# Fitting a minibinder to a YgjP-like protein

The target is a YgjP-like metallopeptidase domain-containing protein from Pseudoroseomonas, possibly just one domain of it: MRQGAILVGGAAETLSAQVLDLLRDEASRRIRARVRRHAAQLGLAPRAVRLKDTRSRWGSCAPDGTLAFSWRLVMAPPWVLDHVVAHEVAHLRELNHSPRFWALLAGLNPHRASAQAWLRRHGPGLLRVG

The starting design is a 68-residue minibinder: DDDDEKLYLFYYYLALFVSLIKKGKMTKKKRKKFDAKFKKLKNIPIVTLTKSGGNYKLKINFAKKFLQ

The predicted pose of the binder on its target:
């Protein structure tokens, strides 16, 4: 975290790379904190949490319990980011999108419909950033 | 917190801002629009950009409440 100011500089490409690295670092902190919170509520832990530069999806849960998320979630409202994280954390317990899965997700995050609507409207634009 | 709810917009505008700089497409008009966007995000980091020759210096001043 920052000590009041962040100074970055250089040629245009270097500046852009440094800023994107700052955003990826912030995304990692926010996503990992939300993963810890939701997973603790379920009494579970993922095998690993990874940040990805994918432009096609927001999150995933591998069969081995590895969670992955787009760093671009840092550019979405916190309640949208929380929804995506809760969704993948719920997969640590429920592999299928069954009624039990949806009940579990609702207990972790109450914003499913709103978050899905937000992602449909703004998600494609965010996936192209960077 | 209301300020935390809006920090994502700062990150979004910042990413777009540096993308235009990287592409060589930042104009005085676009710069003014970004300055206005950053200003509207009350209690969000203040962004200062200077250019000297081919080099940029970007300073991001976070409000104290975002320094955790």
């Amino acid at each position: 975290m920052r000590q009041g100011a962040i100074l970055v500089g250089g040629a245009a490409e270097t500046l852009s790379a440094q800023v994107l690295d700052l955003l990826r670092d912030e995304a990692s902190r926010r996503i990992r904190a939300r993963v810890r919170r939701h997973a603790a509520q379920l009494g579970l832990a993922p095998r690993a949490v990874r940040l990805k530069d994918t432009r096609s999806r927001w999150g995933s849960c591998a069969p081995d319990g590895t969670l992955a998320f787009s760093w671009r979630l840092v550019m979405a409202p916190p309640w949208v980011l929380d929804h995506v994280v809760a969704h993948e954390v719920a997969h640590l317990r429920e592999l299928n999108h069954s009624p039990r899965f949806w009940a579990l997700l609702a207990g972790l995050n109450p914003h499913r419909a709103s978050a899905q609507a937000w992602l449909r409207r703004h998600g494609p634009g965010l996936l192209r950033v960077g | 917190d209301d300020d935390d709810e809006k920090l994502y917009l700062f990150y979004y505008y910042l990413a777009l801002f540096v993308s235009l700089i990287k592409k060589g497409k930042m104009t005085k008009k676009k710069r003014k629009k970004f300055d206005a966007k950053f200003k509207k995000l009350k209690n969000i980091p203040i962004v200062t950009l200077t250019k000297s020759g081919g080099n940029y210096k970007l300073k991001i001043n976070f409000a104290k409440k975002f320094l955790q």

The site has two parts. The binder's first helix lies across a largely hydrophobic target surface that includes L15, V19, L23, M75 and L126. Its second strand pairs with the target's N-terminal strand, with backbone hydrogen bonds from binder Y56, L58, I60 and F62 to target G10, V8, I6 and G4, respectively.

The structures and binding effects here, however plausible, are computed and not measured. Each mutant is compared with the current lead, the best design up to that point.

## The paired strand and the middle of the helix

With D4N+I60L, computed binding goes up. Binder residue 4 grazes target P78 both before and after, and L60 keeps the backbone hydrogen bond to target I6, so the contacts do not explain the gain. Both changes carry forward into the current lead.

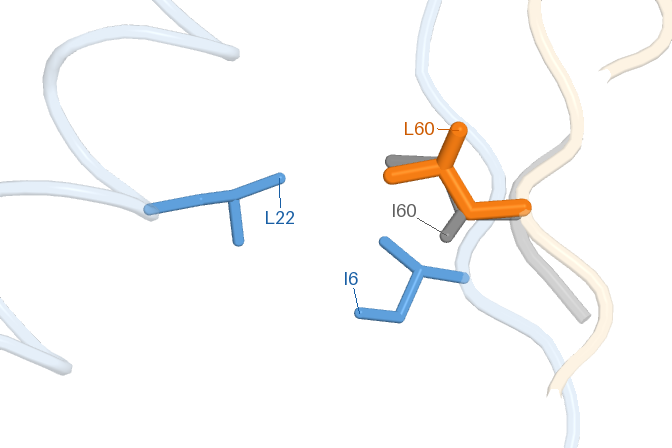
I60L near target I6 and L22, with the old side chain gray, the new one orange and target residues blue. Only one of the repeated predictions is pictured each time, with dashes for its possible hydrogen bonds; the description keeps to bonds found in a majority of the models.

A15F+L60D ranks worse. Phenylalanine reaches target L23, W71, M75, V129 and G130, where alanine made little contact. However, D60 loses the bond to target I6, the binder shifts, and its Y56 stops pairing with target G10. A charge beside hydrophobic residues may cost more than the added packing returns.

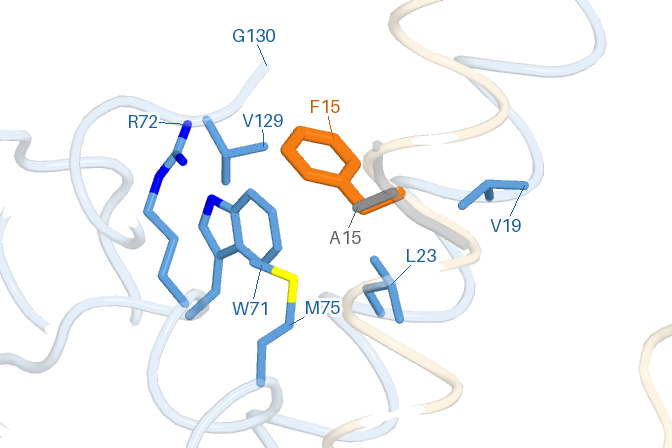
A15F among target L23, W71, M75, V129 and G130.

V18M+L67Y scores below the current lead. M18 meets the same target residues as valine, L15, S16 and V19, while binder I21 loses target L15. Y67 only brushes target R2 and Q3, whereas leucine rested against Q3. Neither larger side chain appears to add useful packing.

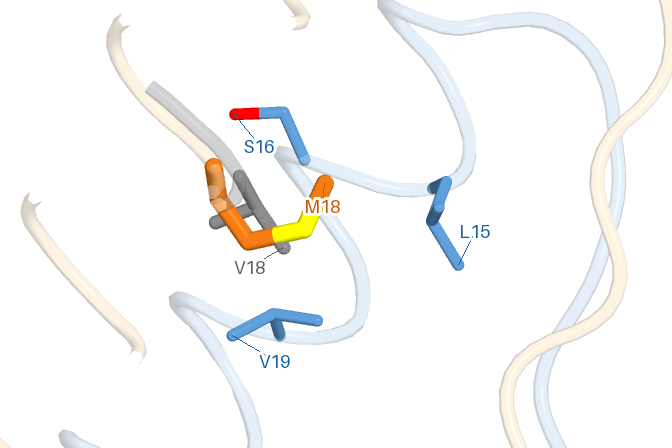
V18M beside target L15, S16 and V19.

Y11W+Y56M brings a predicted loss. W11 keeps target L23 and E26 and trades V74 for L22. M56 preserves tyrosine's backbone bond and its contacts with target A12 and L15, though binder I21 again slips off L15. This mutant alone cannot show which change is responsible.

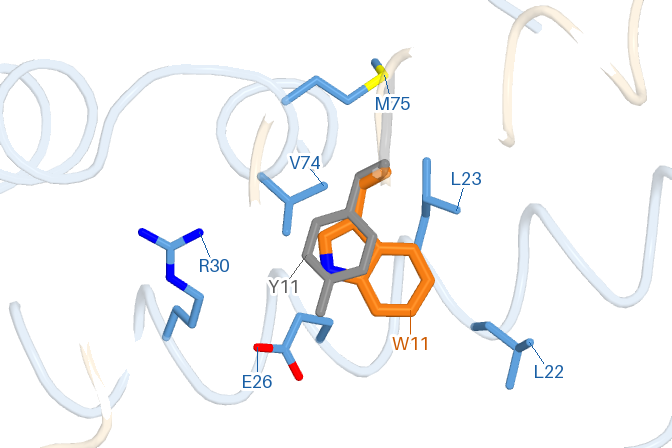
Y11W with target L22, L23, E26 and V74.

For V18A+L58D, computed binding goes down sharply. A18 no longer reaches target L15, and D58 gives up both the backbone bond to target V8 and the packing against V8 and L15. The binder shifts, plausibly because both changes remove nonpolar cover from the same patch.

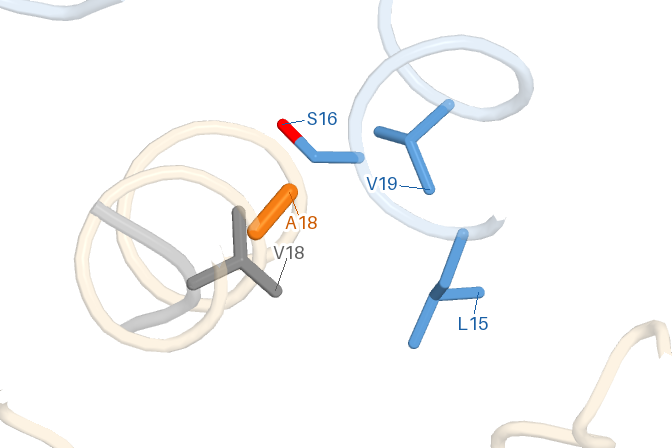
V18A facing target L15, S16 and V19.

## The aromatic contacts and the ends of the strand

E5W+F62L ranks far worse. W5 finds no stable partner, where glutamate skimmed target P78 and W79. L62 loses phenylalanine's packing against target I6 and its backbone bond to G4, suggesting that the ring helps seat this end of the strand. A new salt bridge from binder K22 to target E13 is not enough to compensate.

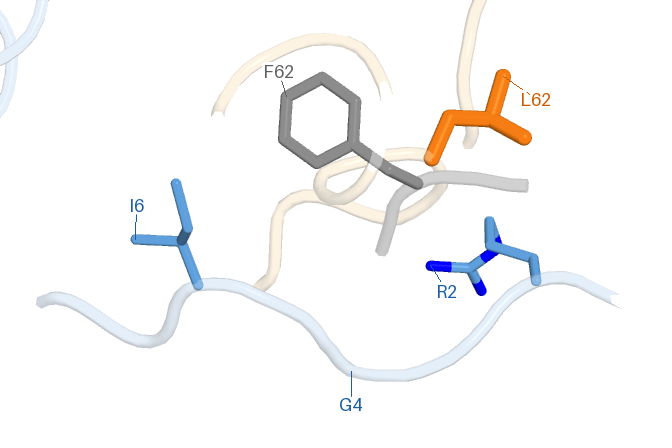
F62L near target R2, G4 and I6.

Y8M+Y12L is predicted to be very damaging. M8 still lies against target M75, A76 and P77, while L12 keeps target M75 and V129 but loses L126. Binder L14 also parts from target V19. Broad tyrosine rings may fill this surface better than aliphatic side chains do, even when the neighbours stay much the same.

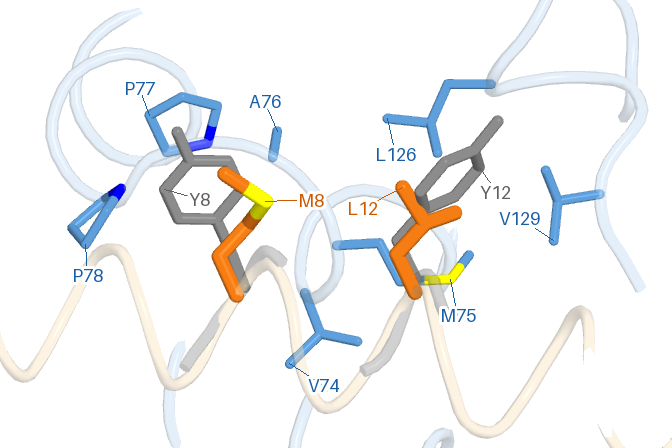
Y8M+Y12L against target M75, A76, P77, L126 and V129.

N55E+N61Q scores below the current lead. E55 stays against target G10 and adds a hydrogen bond to the backbone of A11, while binder residue 61 remains marginal. The contacts offer no clear cause, and show that an extra hydrogen bond need not mean a predicted gain.

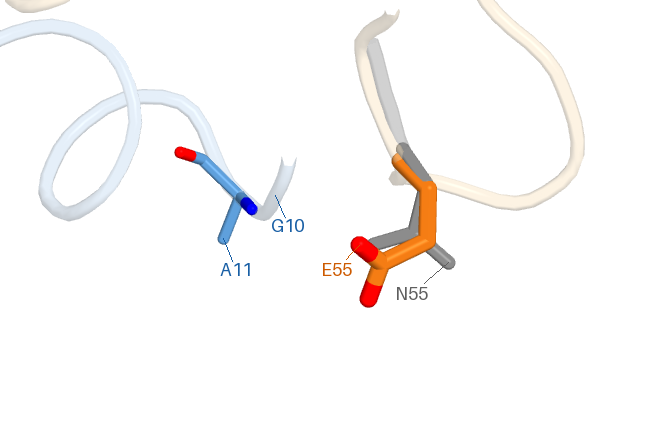
N55E next to target G10 and A11.

Y8D+K59I gives a large predicted loss. The binder cannot be placed reliably, so there are no new contacts to read. In the current lead, Y8 covers target M75, A76 and P77, and K59 lies against target A5 and L7. Swapping the ring for a short, charged group is a plausible cause, although K59I may contribute.

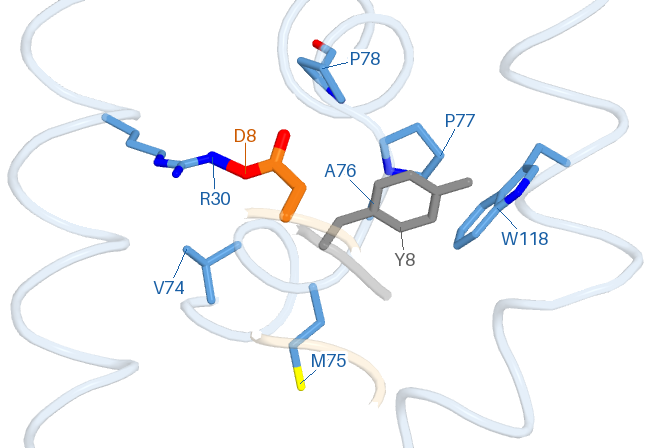
Y8D with target M75, A76, P77 and P78.

## The patches around target L15 and M75

Y12R+L58F ranks far worse. R12 retains target M75 and L126 but loses V129. F58 keeps touching target V8 and L15 and reaches V19, yet its backbone bond to V8 disappears. Binder I21 and Y56 both lose target L15, as though the bulkier ring crowds its neighbours.

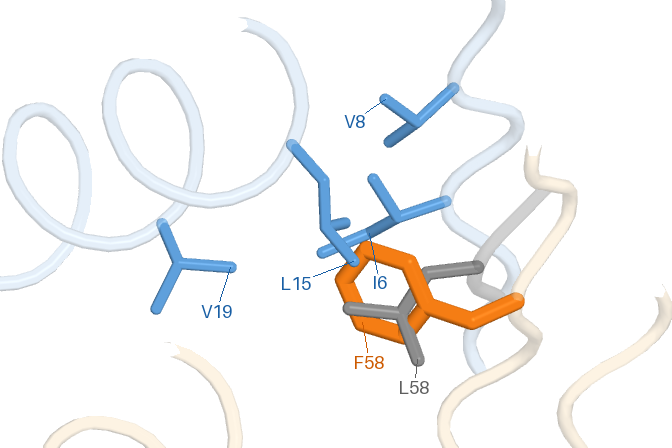
L58F among target I6, V8, L15 and V19.

With N55E+L58P, computed binding goes down steeply. Proline has no backbone NH to donate, making it a poor fit for a paired strand. The bonds to target V8 and G10 vanish and the binder moves, leaving P58 against target L15, Q18, V19 and L22. E55 loses its hold on target G10.

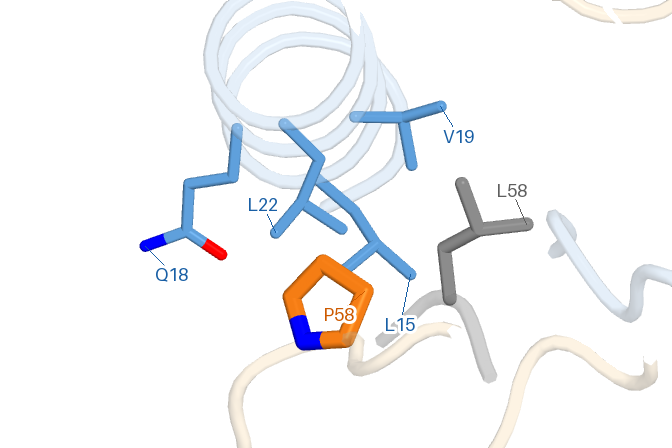
L58P near target L15, Q18, V19 and L22, with the old binder laid onto the new pose.

Y12M+F62L scores far below the current lead. M12 keeps target M75 and L126 but not V129. L62 touches target I6 this time, yet again lacks the backbone bond to G4. Both changes remove an aromatic ring, and either could account for the drop.

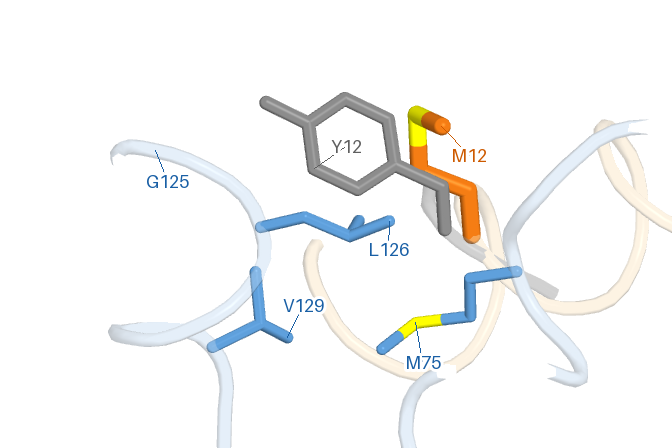
Y12M beside target M75, G125, L126 and V129.

I21L+N61F is predicted to be damaging. Isoleucine sits against target A12 and L15, which leucine hardly reaches, so branching may matter here. F61 gains target A5 just as binder K59 loses it, which looks more like an exchange than an addition.

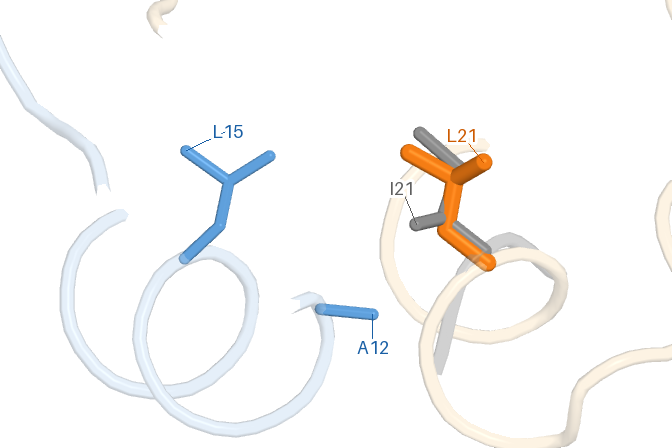
I21L facing target A12 and L15.

Y12W+N61Y ranks worse. W12 keeps target M75 but swaps L126 and V129 for W118 and H122, and Y61 firms up a faint contact with target A5. The loss is milder than in the mutants lacking a ring at binder position 12, hinting at an aromatic preference, although the accompanying changes differ.

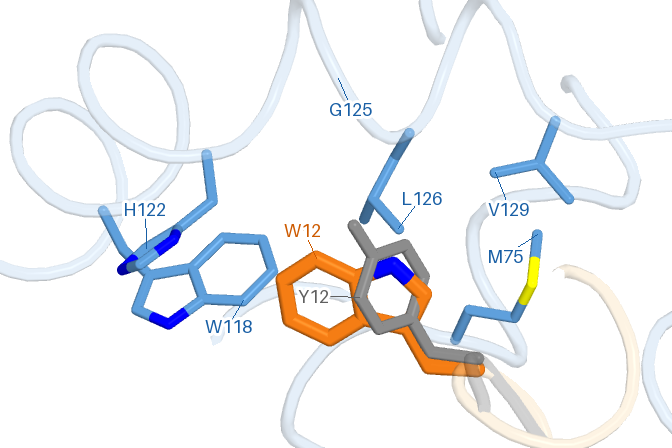
Y12W among target M75, W118, H122, L126 and V129.

## Strand and helix near target L22

Y56E+L60P produces a large predicted loss. E56 leaves target G10, A12 and L15 and only grazes L22, while P60 loses the bond to target I6. The binder shifts, and even its unchanged L58 unpairs from target V8. A new charge and a proline together probably undo the strand pairing.

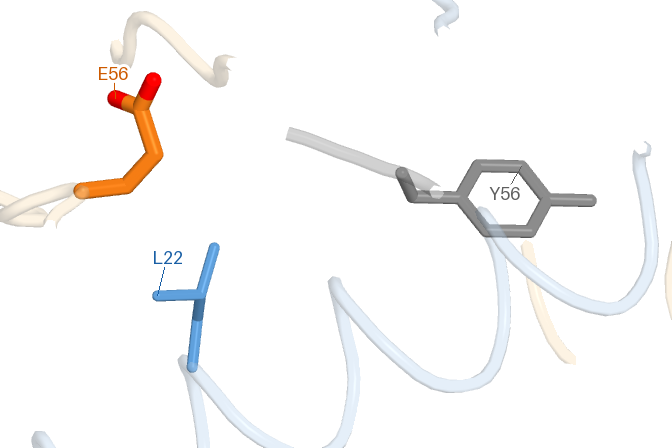
Y56E near target L22, with the old binder laid onto the new pose.

Y11W+K39A produces a predicted gain, and both changes join the current lead. W11 again trades target V74 for L22, and binder Y8 now also reaches target P78. Binder residue 39, on the second helix, has no lasting target contact in either form. The larger ring is therefore the likelier source of the gain, which would implicate Y56M in the earlier loss, but an indirect effect of K39A cannot be excluded.

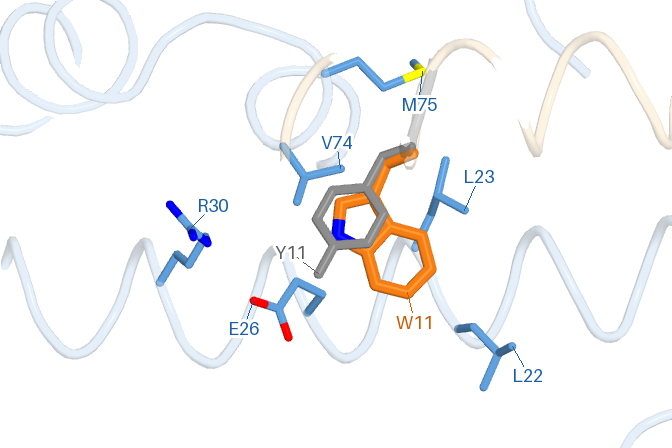
Y11W beside target L22, L23, E26 and V74.

L60I+Q68N scores below the current lead. I60 keeps the backbone bond to target I6, and N68 brushes target R29 where glutamine had no stable partner. Binder W11 regains target V74 while binder Y8 loses target P78. Together with D4N+I60L, this suggests that leucine suits position 60 better than isoleucine, though neither mutant isolates the change.

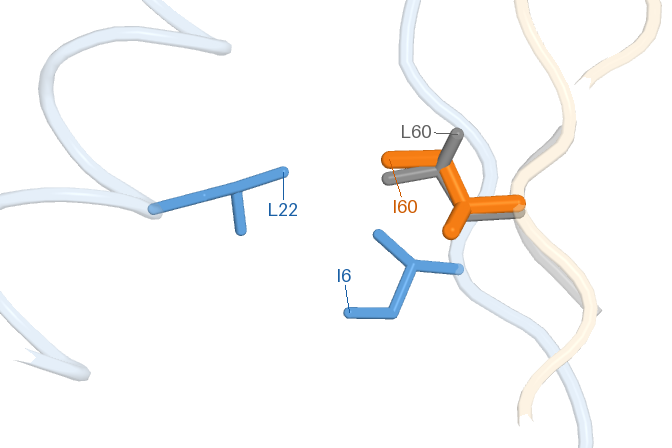
L60I near target I6 and L22.

## The whole interface

The best design overall carries D4N+Y11W+K39A+I60L and ranks far better than the start: DDDNEKLYLFWYYLALFVSLIKKGKMTKKKRKKFDAKFAKLKNIPIVTLTKSGGNYKLKLNFAKKFLQ

Its interface is predicted with confidence. The strand pairing now extends to a backbone bond between binder K64 and target R2, despite their like charges, and binder A63 rests against target M1.

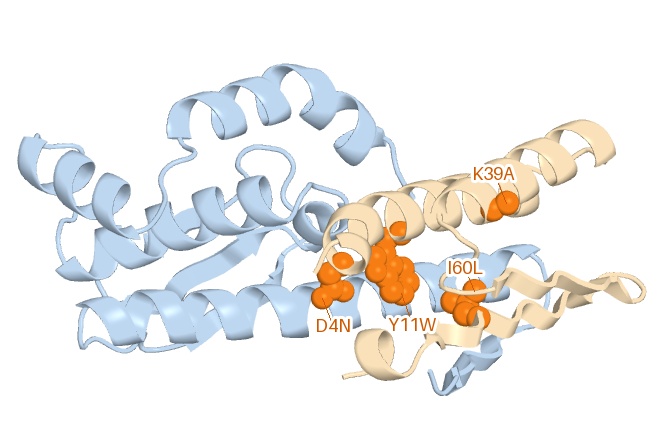
The final complex, with the target pale blue, the binder pale orange and side chains that differ from the start as orange spheres.

Against this target, the predictions favor a binder helix with an aromatic cluster: Y8 over target M75 to P78, W11 against target L22, L23 and E26, and Y12 spanning target M75, L126 and V129. Further along, they favor the compact, branched V18 and I21 around target L15.

On the binder's strand, they favor unbroken backbone pairing, supported by aromatic Y56 and F62 with leucines at 58 and 60 between them. Because the changes come in pairs, each preference is an inference. The things to avoid appear to be proline at 58 or 60, acidic side chains at 56, 58 or 60, loss of the rings at 8, 12 or 62, and extra bulk that gains a contact at the expense of a backbone hydrogen bond.